The target is the chemotaxis protein CheW from the Bacteroidota/Chlorobiota group, possibly a single domain of it: MATQETSQNESKLNVEGGKFLTFFLGKEEYALEILKVQEIIGMMPITPVPNMPGYIRGVLNLRGKIIPVMELRIRFGLMPVEDTEETCIVVVQSGSYLMGVVVDKVSEVAEIDTKQIEEVPTLGGAMHNEYLSGIGKFENSVKLLLDVEKVLFDVPEAVLMDTAI

The starting design is a 63-residue minibinder: PDEELVKRLEKMSPAERRKWFRENKPSPRRSKAEKLNYIILAHKEAAAKGDSDFQLTLSDFYQ

Folding the sequences together gives this model.
């Protein structure tokens, strides 16, 4: 008997539930999978690099690895704000690449069940919906789930710095 | 270094790892980022060993 594995998926959602690190940009709460997070660090000196996209603040040296640093507010088209004592860099990994992501503040690790996740509306265009993989619903709030690959790693090759070699 | 810690944790049983993480929590006075880093590490180690029921939250630092 042949194994019946139908890979066809009628749903448009590509995100599963699990554990997420949440953080804020302004009053909006975002989430990304904790398995993609290497660590959270405080702000440290960032060396500007010429000819980078406007959302790249520069690079930092993390224990000998040079890591690009993205201002996530600017990536989303939000107004930049001054750093505070709550400003953090979330170091995110995809394969051999790392990206430091500046956020207003980190919040928690939350469990988000797959049944809590809804599609991002394609109308309304208030933000870069292509950078979100879903919306996690909670009783009195929502958490905007990042599409990590699109928002952080779909960038010019000059930005990406291979850490495996 | 983190690599040395990961190697030590890999040699422990699930019960030993859970005990280690609960006994080695940083001080409640540590920054939120430091507490979250610890929580993230613990959950990643549990996931690597198939322990999807492991749970540690910020509230565990105020007990």
């Amino acid at each position: 008997m042949a194994t019946q594995e139908t890979s066809q998926n009628e749903s448009k959602l590509n995100v599963e539930g699990g554990k997420f690190l949440t953080f804020f940009l302004g009053k909006e709460e975002y989430a990304l999978e904790i398995l993609k997070v290497q660590e959270i660090i405080g702000m440290m000196p960032i060396t500007p690099v010429p000819n980078m996209p406007g959302y790249i603040r520069g690079v930092l040296n993390l224990r000998g690895k040079i890591i690009p640093v993205m201002e996530l507010r600017i990536r989303f088209g939000l107004m930049p704000v001054e750093d505070t004592e709550e400003t953090c860099i979330v170091v995110v990994q995809s394969g051999s690449y790392l990206m430091g992501v500046v956020v207003d503040k980190v919040s928690e690790v939350a469990e988000i069940d797959t049944k809590q996740i809804e599609e991002v509306p394609t109308l309304g265009g208030a933000m870069h919906n292509e950078y979100l993989s879903g919306i996690g619903k909670f009783e009195n709030s929502v958490k905007l789930l990042l599409d990590v690959e699109k928002v952080l790693f779909d960038v010019p090759e000059a930005v990406l710095m291979d850490t495996a070699i | 270094p983190d690599e040395e810690l990961v190697k030590r944790l890999e040699k422990m049983s699930p019960a030993e790892r859970r005990k280690w993480f609960r006994e080695n929590k940083p001080s409640p006075r540590r920054s939120k980022a430091e507490k979250l880093n610890y929580i993230i590490l613990a959950h990643k180690e549990a996931a690597a060993k198939g322990d999807s029921d492991f749970q540690l939250t910020l509230s565990d630092f105020y007990q």

The site is a largely hydrophobic surface, formed by CheW's strand residues L21, I40, V106 and V109 and helical residues I34 and L35, along with its charged K19, E39 and E108. The binder meets it with its third helix, from K32 to K44, and with L58 on its fourth. Binder N37 and K44 hydrogen bond to the backbone of target I40 and V37, respectively.

Every structure and outcome here is computed, and none comes from an experiment. Each mutant is a variant of the best binder so far, the incumbent, and is judged against it.

What does L58->F do in the fourth helix?

Result: Predicted affinity falls, and the starting design stays. Leucine rests against target E108, whereas the mutant cannot be placed reliably on CheW. The larger, stiffer ring may suit this spot less well.

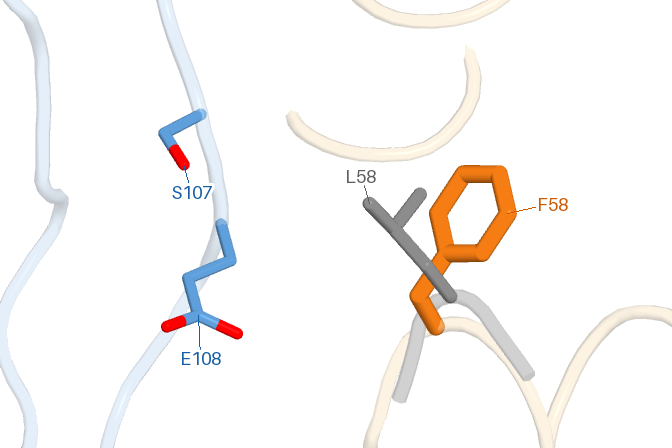
L58->F is shown beside target S107 and E108, with the old side chain gray, the new one orange and the target's residues blue. The close-ups each come from a single predicted structure, whose polar contacts are dashed; the text follows the consensus of the predictions, so the two can differ.

How about reversing a charge in the first helix with E10->R?

Result: The modelled interaction gets stronger, and this mutant becomes the incumbent. Neither side chain keeps a contact with CheW, so the interface does not explain the gain.

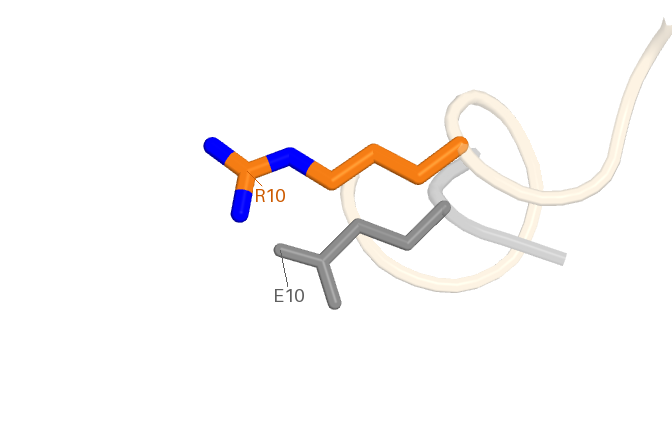
E10->R is shown with no target residue near enough to draw.

What happens with N37->F + H43->Q, both on the third helix?

Result: A large predicted loss rules out the pair. Binder N37 had touched target E39 and bonded to the I40 backbone, while H43 lay against target K19 and I34; now no dependable binding arrangement emerges. A phenylalanine side chain cannot make that hydrogen bond, though either mutation could be responsible.

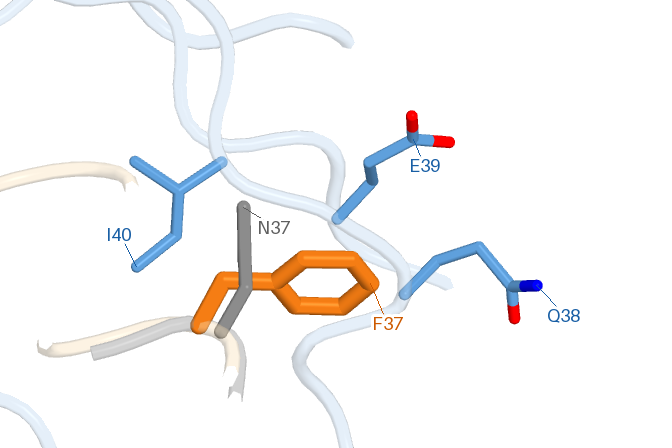
N37->F is shown with target Q38, E39 and I40.

Suppose the second and third helices each give up a charge, through R17->L + E45->A?

Result: Predicted affinity rises, and both mutations are carried forward. Neither position steadily touches CheW before or after. Leucine and alanine sit comfortably in helices, so the binder's own fold may benefit, but their shares cannot be separated.

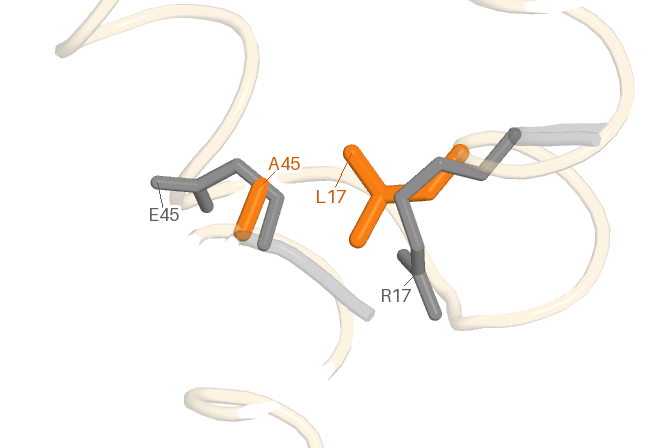
R17->L + E45->A is shown with no target residue in drawing range.

What follows from K32->R + A33->E, near the start of the third helix?

Result: The modelled interaction gets far weaker, and the incumbent stands. The old residues met target V106 and I40, respectively. The mutant sits differently: binder R32 touches target I34 and bonds to the V37 backbone, while E33 meets target V109 and forms a salt bridge with K19. Attractive new contacts need not make up for losing the original arrangement.

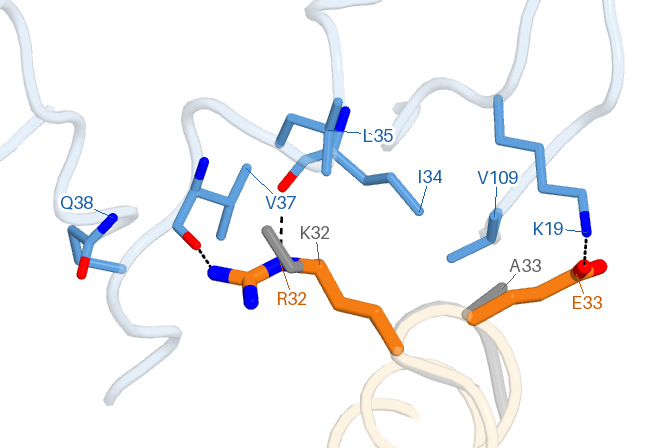
K32->R + A33->E is shown with target K19, I34, V37 and V109, the old binder laid onto the new pose.

How does the middle of that helix respond to I39->K + I40->R?

Result: Predicted affinity falls steeply, and neither mutation is kept. Binder I39 had covered target V109, and binder I40 had nestled among target L21, I34, V37 and I40. The mutant finds no reliable placement, plausibly because burying charges against these nonpolar groups is costly.

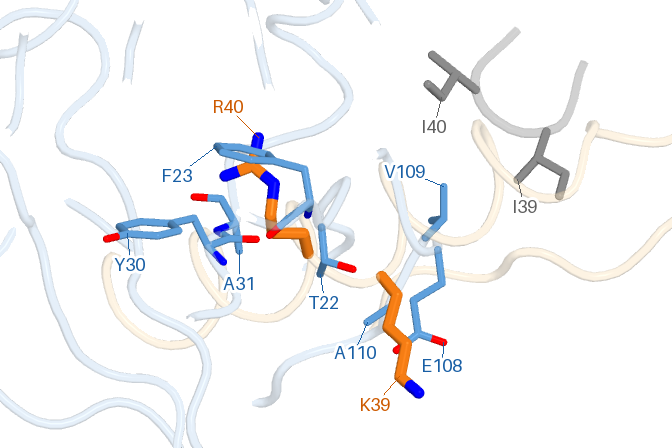
I39->K + I40->R is shown near target F23, Y30, E108 and V109, the mutant laid onto the earlier design's pose.

What about neighboring tryptophans, L36->W + N37->W?

Result: The pair is expected to reduce affinity greatly and is dropped. Binder L36 had fitted against target I40, V106 and E108, next to the hydrogen bond from binder N37. How the mutant would bind is unclear; the bulky rings may keep the helix from approaching the strands.

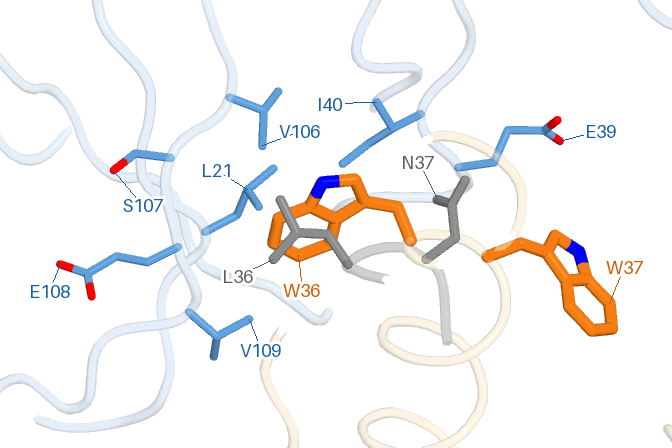
L36->W + N37->W is shown among target L21, E39, I40, V106 and E108.

What comes of A33->I + Q55->S, in the third helix and the loop after it?

Result: This is a predicted gain, and the mutant takes over as incumbent. Binder I33 touches target I40, as alanine did, but offers more nonpolar surface. Binder Q55 grazed target K19 and E111, and serine grazes only K19. Elsewhere, binder K32 gains a hydrogen bond to the target V106 backbone, and binder A47 reaches target L35. The helix may sit more snugly, though neither mutation can claim the credit alone.

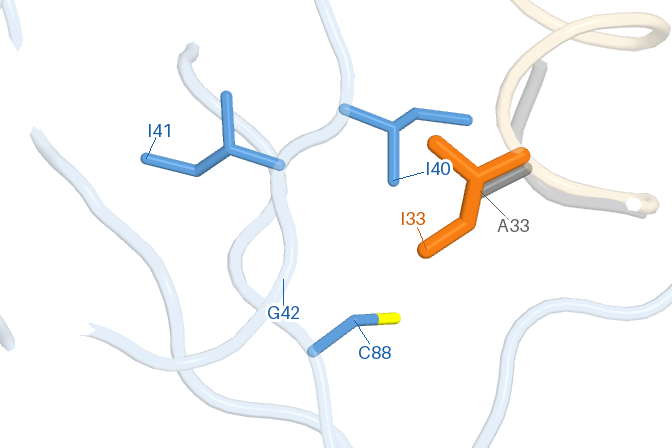
A33->I is shown with target I40, I41, G42 and C88.

And if one interface residue grows while another shrinks, as in N37->Y + I39->V?

Result: The modelled interaction weakens, so the incumbent remains. Tyrosine still touches target E39 but loses both the contact and the backbone bond with target I40; valine stays on target V109. Binder I33 picks up target I41 and C88, and binder L36 picks up target L21, while binder A47 leaves target L35. The missing hydrogen bond is a plausible cause, but the smaller valine may contribute.

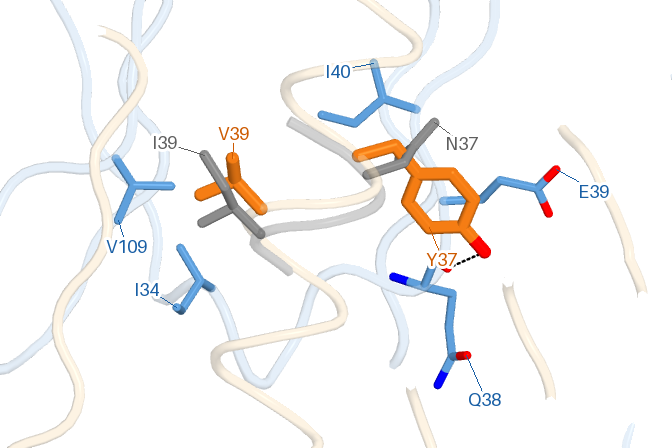
N37->Y + I39->V is shown with target E39, I40 and V109.

How does L58->F fare on the present incumbent?

Result: Predicted affinity falls again, and leucine stays. This time the ring keeps the contact with target E108, binder L36 reaches target L21, and binder K44 adds a bond to the target L35 backbone. These contacts do not account for the loss.

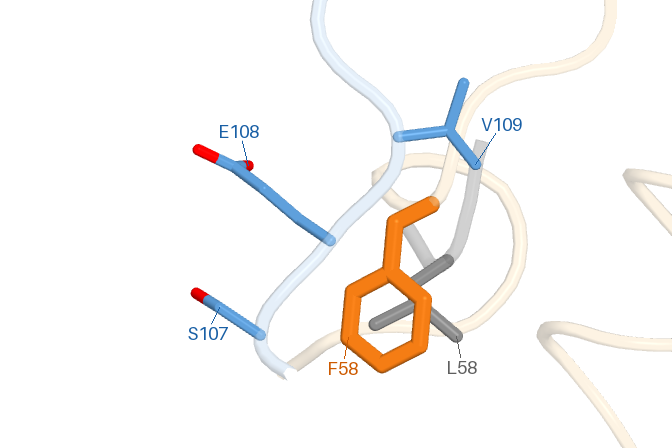
L58->F is shown beside target S107, E108 and V109.

What does removing a charge with K44->Q do?

Result: Predicted affinity is about level, and the incumbent is retained. Glutamine gives up lysine's contact with target L35 but preserves the bond to the target V37 backbone, while binder L36 gains target L21. A neutral hydrogen bond donor seems to serve about as well as a charged one.

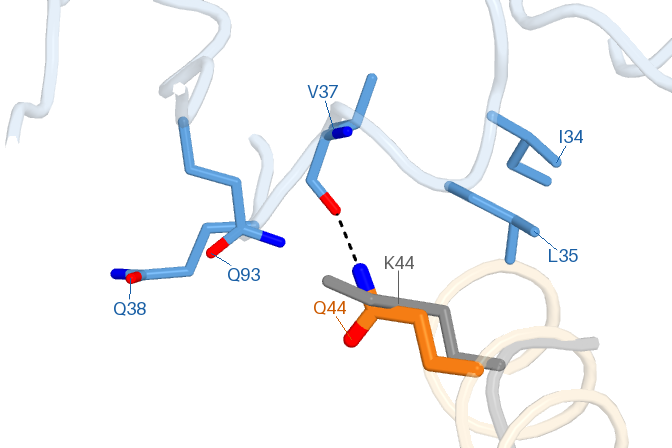
K44->Q is shown with target L35, V37 and Q38.

And what does adding a charge with I39->R do?

Result: It brings a large predicted loss and is discarded. Arginine still touches target V109, but binder L58 loses target E108. Binder K44 trades its packing against target L35 for a backbone bond there, and binder L36 gains target L21. This lone mutation suggests that a long, charged side chain is a poor partner for the target's valine.

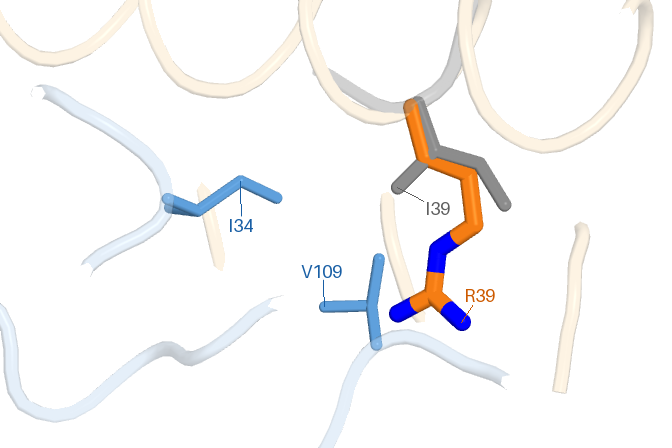
I39->R is shown with target I34 and V109.

Where does I39->L + K44->Q leave the design?

Result: The modelled interaction is essentially unchanged, as is the incumbent. Leucine keeps target V109, and glutamine keeps target L35 and the V37 backbone bond. Binder L36 gains target L21, while binder K32 loses its bond to target V106. Since K44->Q alone makes little difference, leucine appears to be a fair substitute for isoleucine.

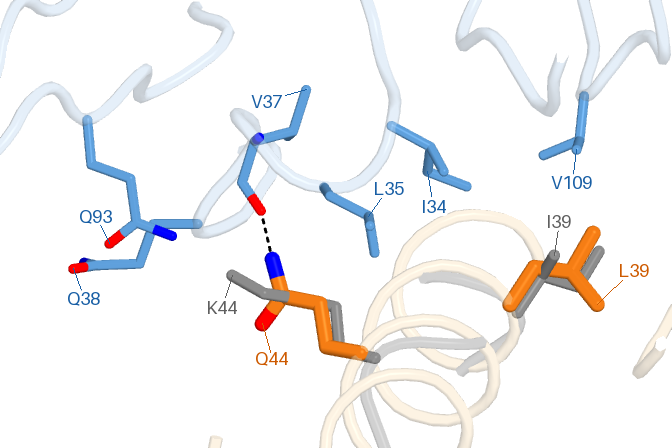
I39->L + K44->Q is shown with target I34, L35, V37 and V109.

What is the effect of the aromatic pair N37->Y + H43->F?

Result: Predicted affinity drops sharply, and the pair is set aside. With no trustworthy placement, the new contacts are unknown. The mutant removes both the amide that bonded to target I40 and the polar ring beside target K19 and I34. Tyrosine accompanies a milder loss when paired with I39->V, which hints that replacing histidine has its own cost.

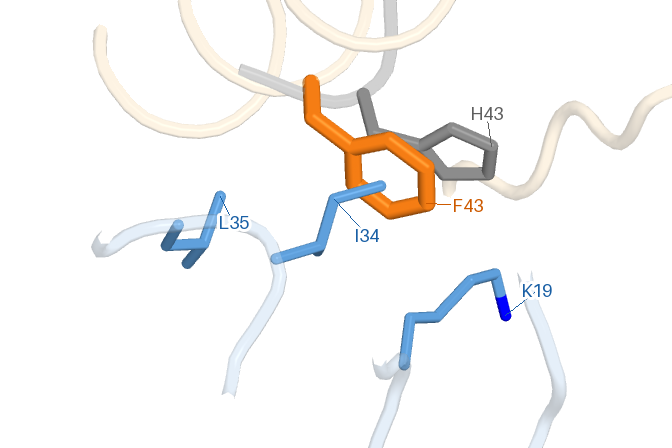
H43->F is shown with target K19, I34 and L35, the mutant laid onto the earlier design's pose.

How do the longer, flexible side chains of I39->M + H43->R behave?

Result: They are expected to reduce affinity severely, and the incumbent holds. The binder shifts to another pose. Its residue 39 moves from target V109 to E39, and its residue 43 leaves target K19 and I34 for G42, C88 and a bond to the E85 backbone. Arginine may be unwelcome near the target's positive K19, although methionine's part is not isolated.

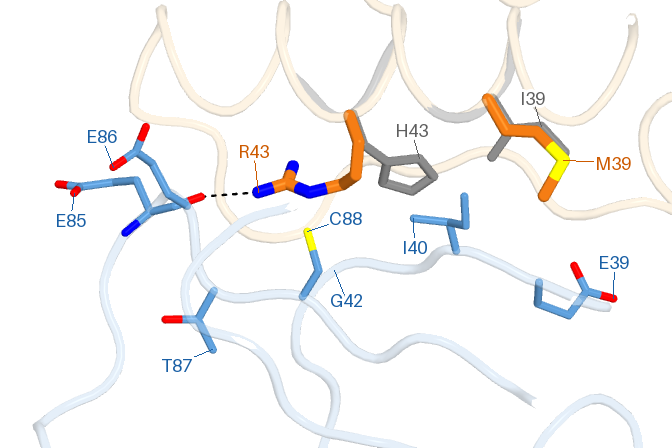
I39->M + H43->R is shown with target E39, G42, E85 and C88, the old binder laid onto the new pose.

What if position 33 turns polar, with I33->Q?

Result: Predicted affinity hardly moves, and isoleucine is kept. Glutamine maintains the contact with target I40, bonds to its backbone and reaches target I41, while binder K32 loses its bond to target V106. These changes may roughly cancel.

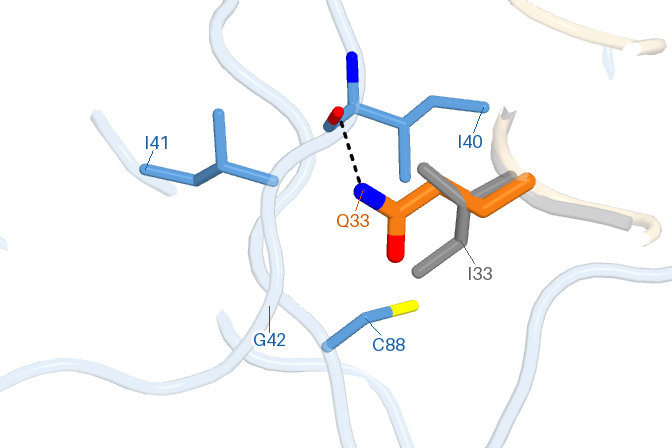
I33->Q is shown with target I40, I41, G42 and C88.

What do W20->Y + A46->L do in the second and third helices?

Result: They are expected to enhance affinity, and both join the incumbent. Neither position has a lasting contact with CheW in either form. Altered packing within the binder is conceivable, but the contacts offer no explanation.

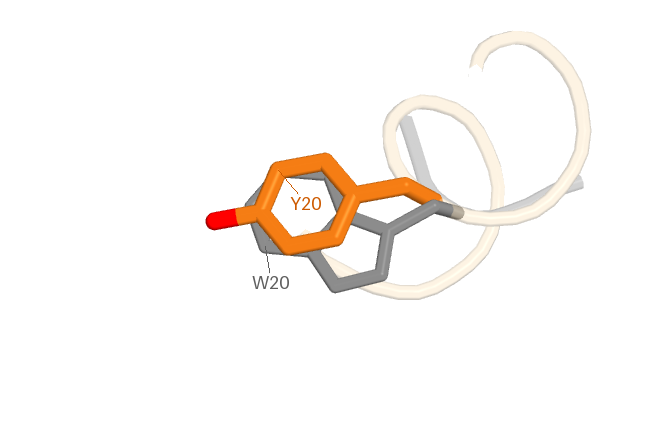
W20->Y is shown with no target residue close enough to appear.

How does L36->G + N37->E play out?

Result: The modelled interaction becomes much weaker, and the mutant is rejected. No convincing bound arrangement remains. Glycine removes the side chain that met target I40, V106 and E108, and tends to loosen helices. Glutamate replaces the amide bonded to target I40 and could repel target E39. Either change might do the damage.

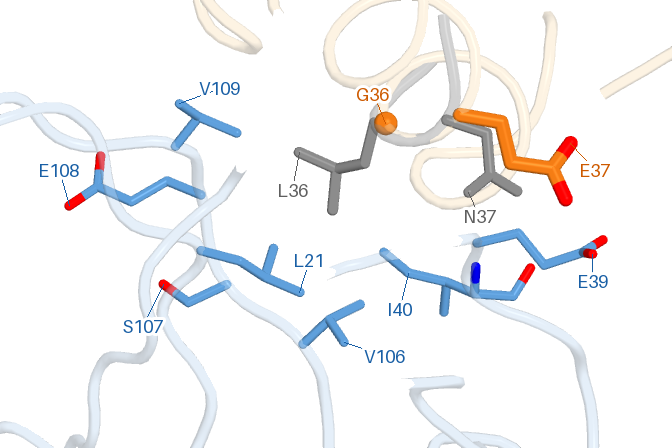
L36->G + N37->E is shown with target E39, I40, V106 and E108, the mutant laid onto the earlier design's pose.

The best design overall carries E10->R + R17->L + W20->Y + A33->I + E45->A + A46->L + Q55->S, and its predicted affinity is far above that of the start: PDEELVKRLRKMSPAELRKYFRENKPSPRRSKIEKLNYIILAHKALAAKGDSDFSLTLSDFYQ

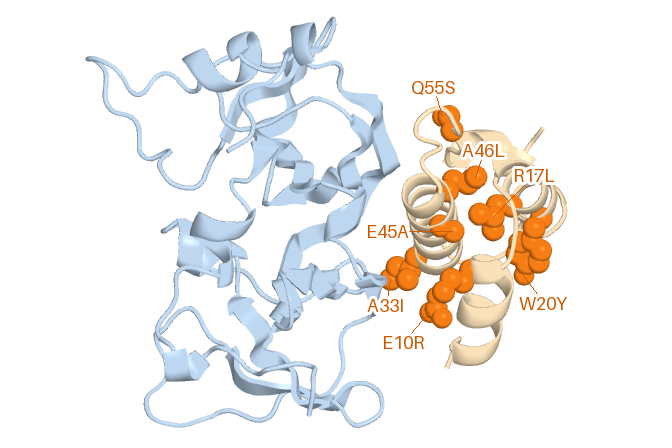
The whole final complex is shown with the target pale blue, the binder pale orange and the side chains that differ from the start as orange spheres.

So what does CheW want from a binder? The predictions favor a helix with an aliphatic face: binder L36 against target I40, V106 and E108; isoleucine or leucine at 39 against target V109; and binder I40 against target I34, V37 and I40. Around this core, they favor keeping binder N37 bonded to the target I40 backbone, H43 beside target K19 and I34, and a donor such as lysine or glutamine at 44 for the target V37 backbone.

At the edges, binder position 33 accepts isoleucine or glutamine, and 58 does better with leucine than phenylalanine. The confidently modelled final interface also has binder K32 bonded to target V106, binder A47 against target L35, and the backbones of binder S52 and F54 bonded to target K19.

The predictions disfavor charge in the nonpolar core, most clearly arginine at 39. They also disfavor every mutant that replaces binder L36, N37, I40 or H43, though those changes all come in pairs. Most predicted gains come from positions with no steady target contact, so the favored course is to preserve the central face and vary the residues around and behind it.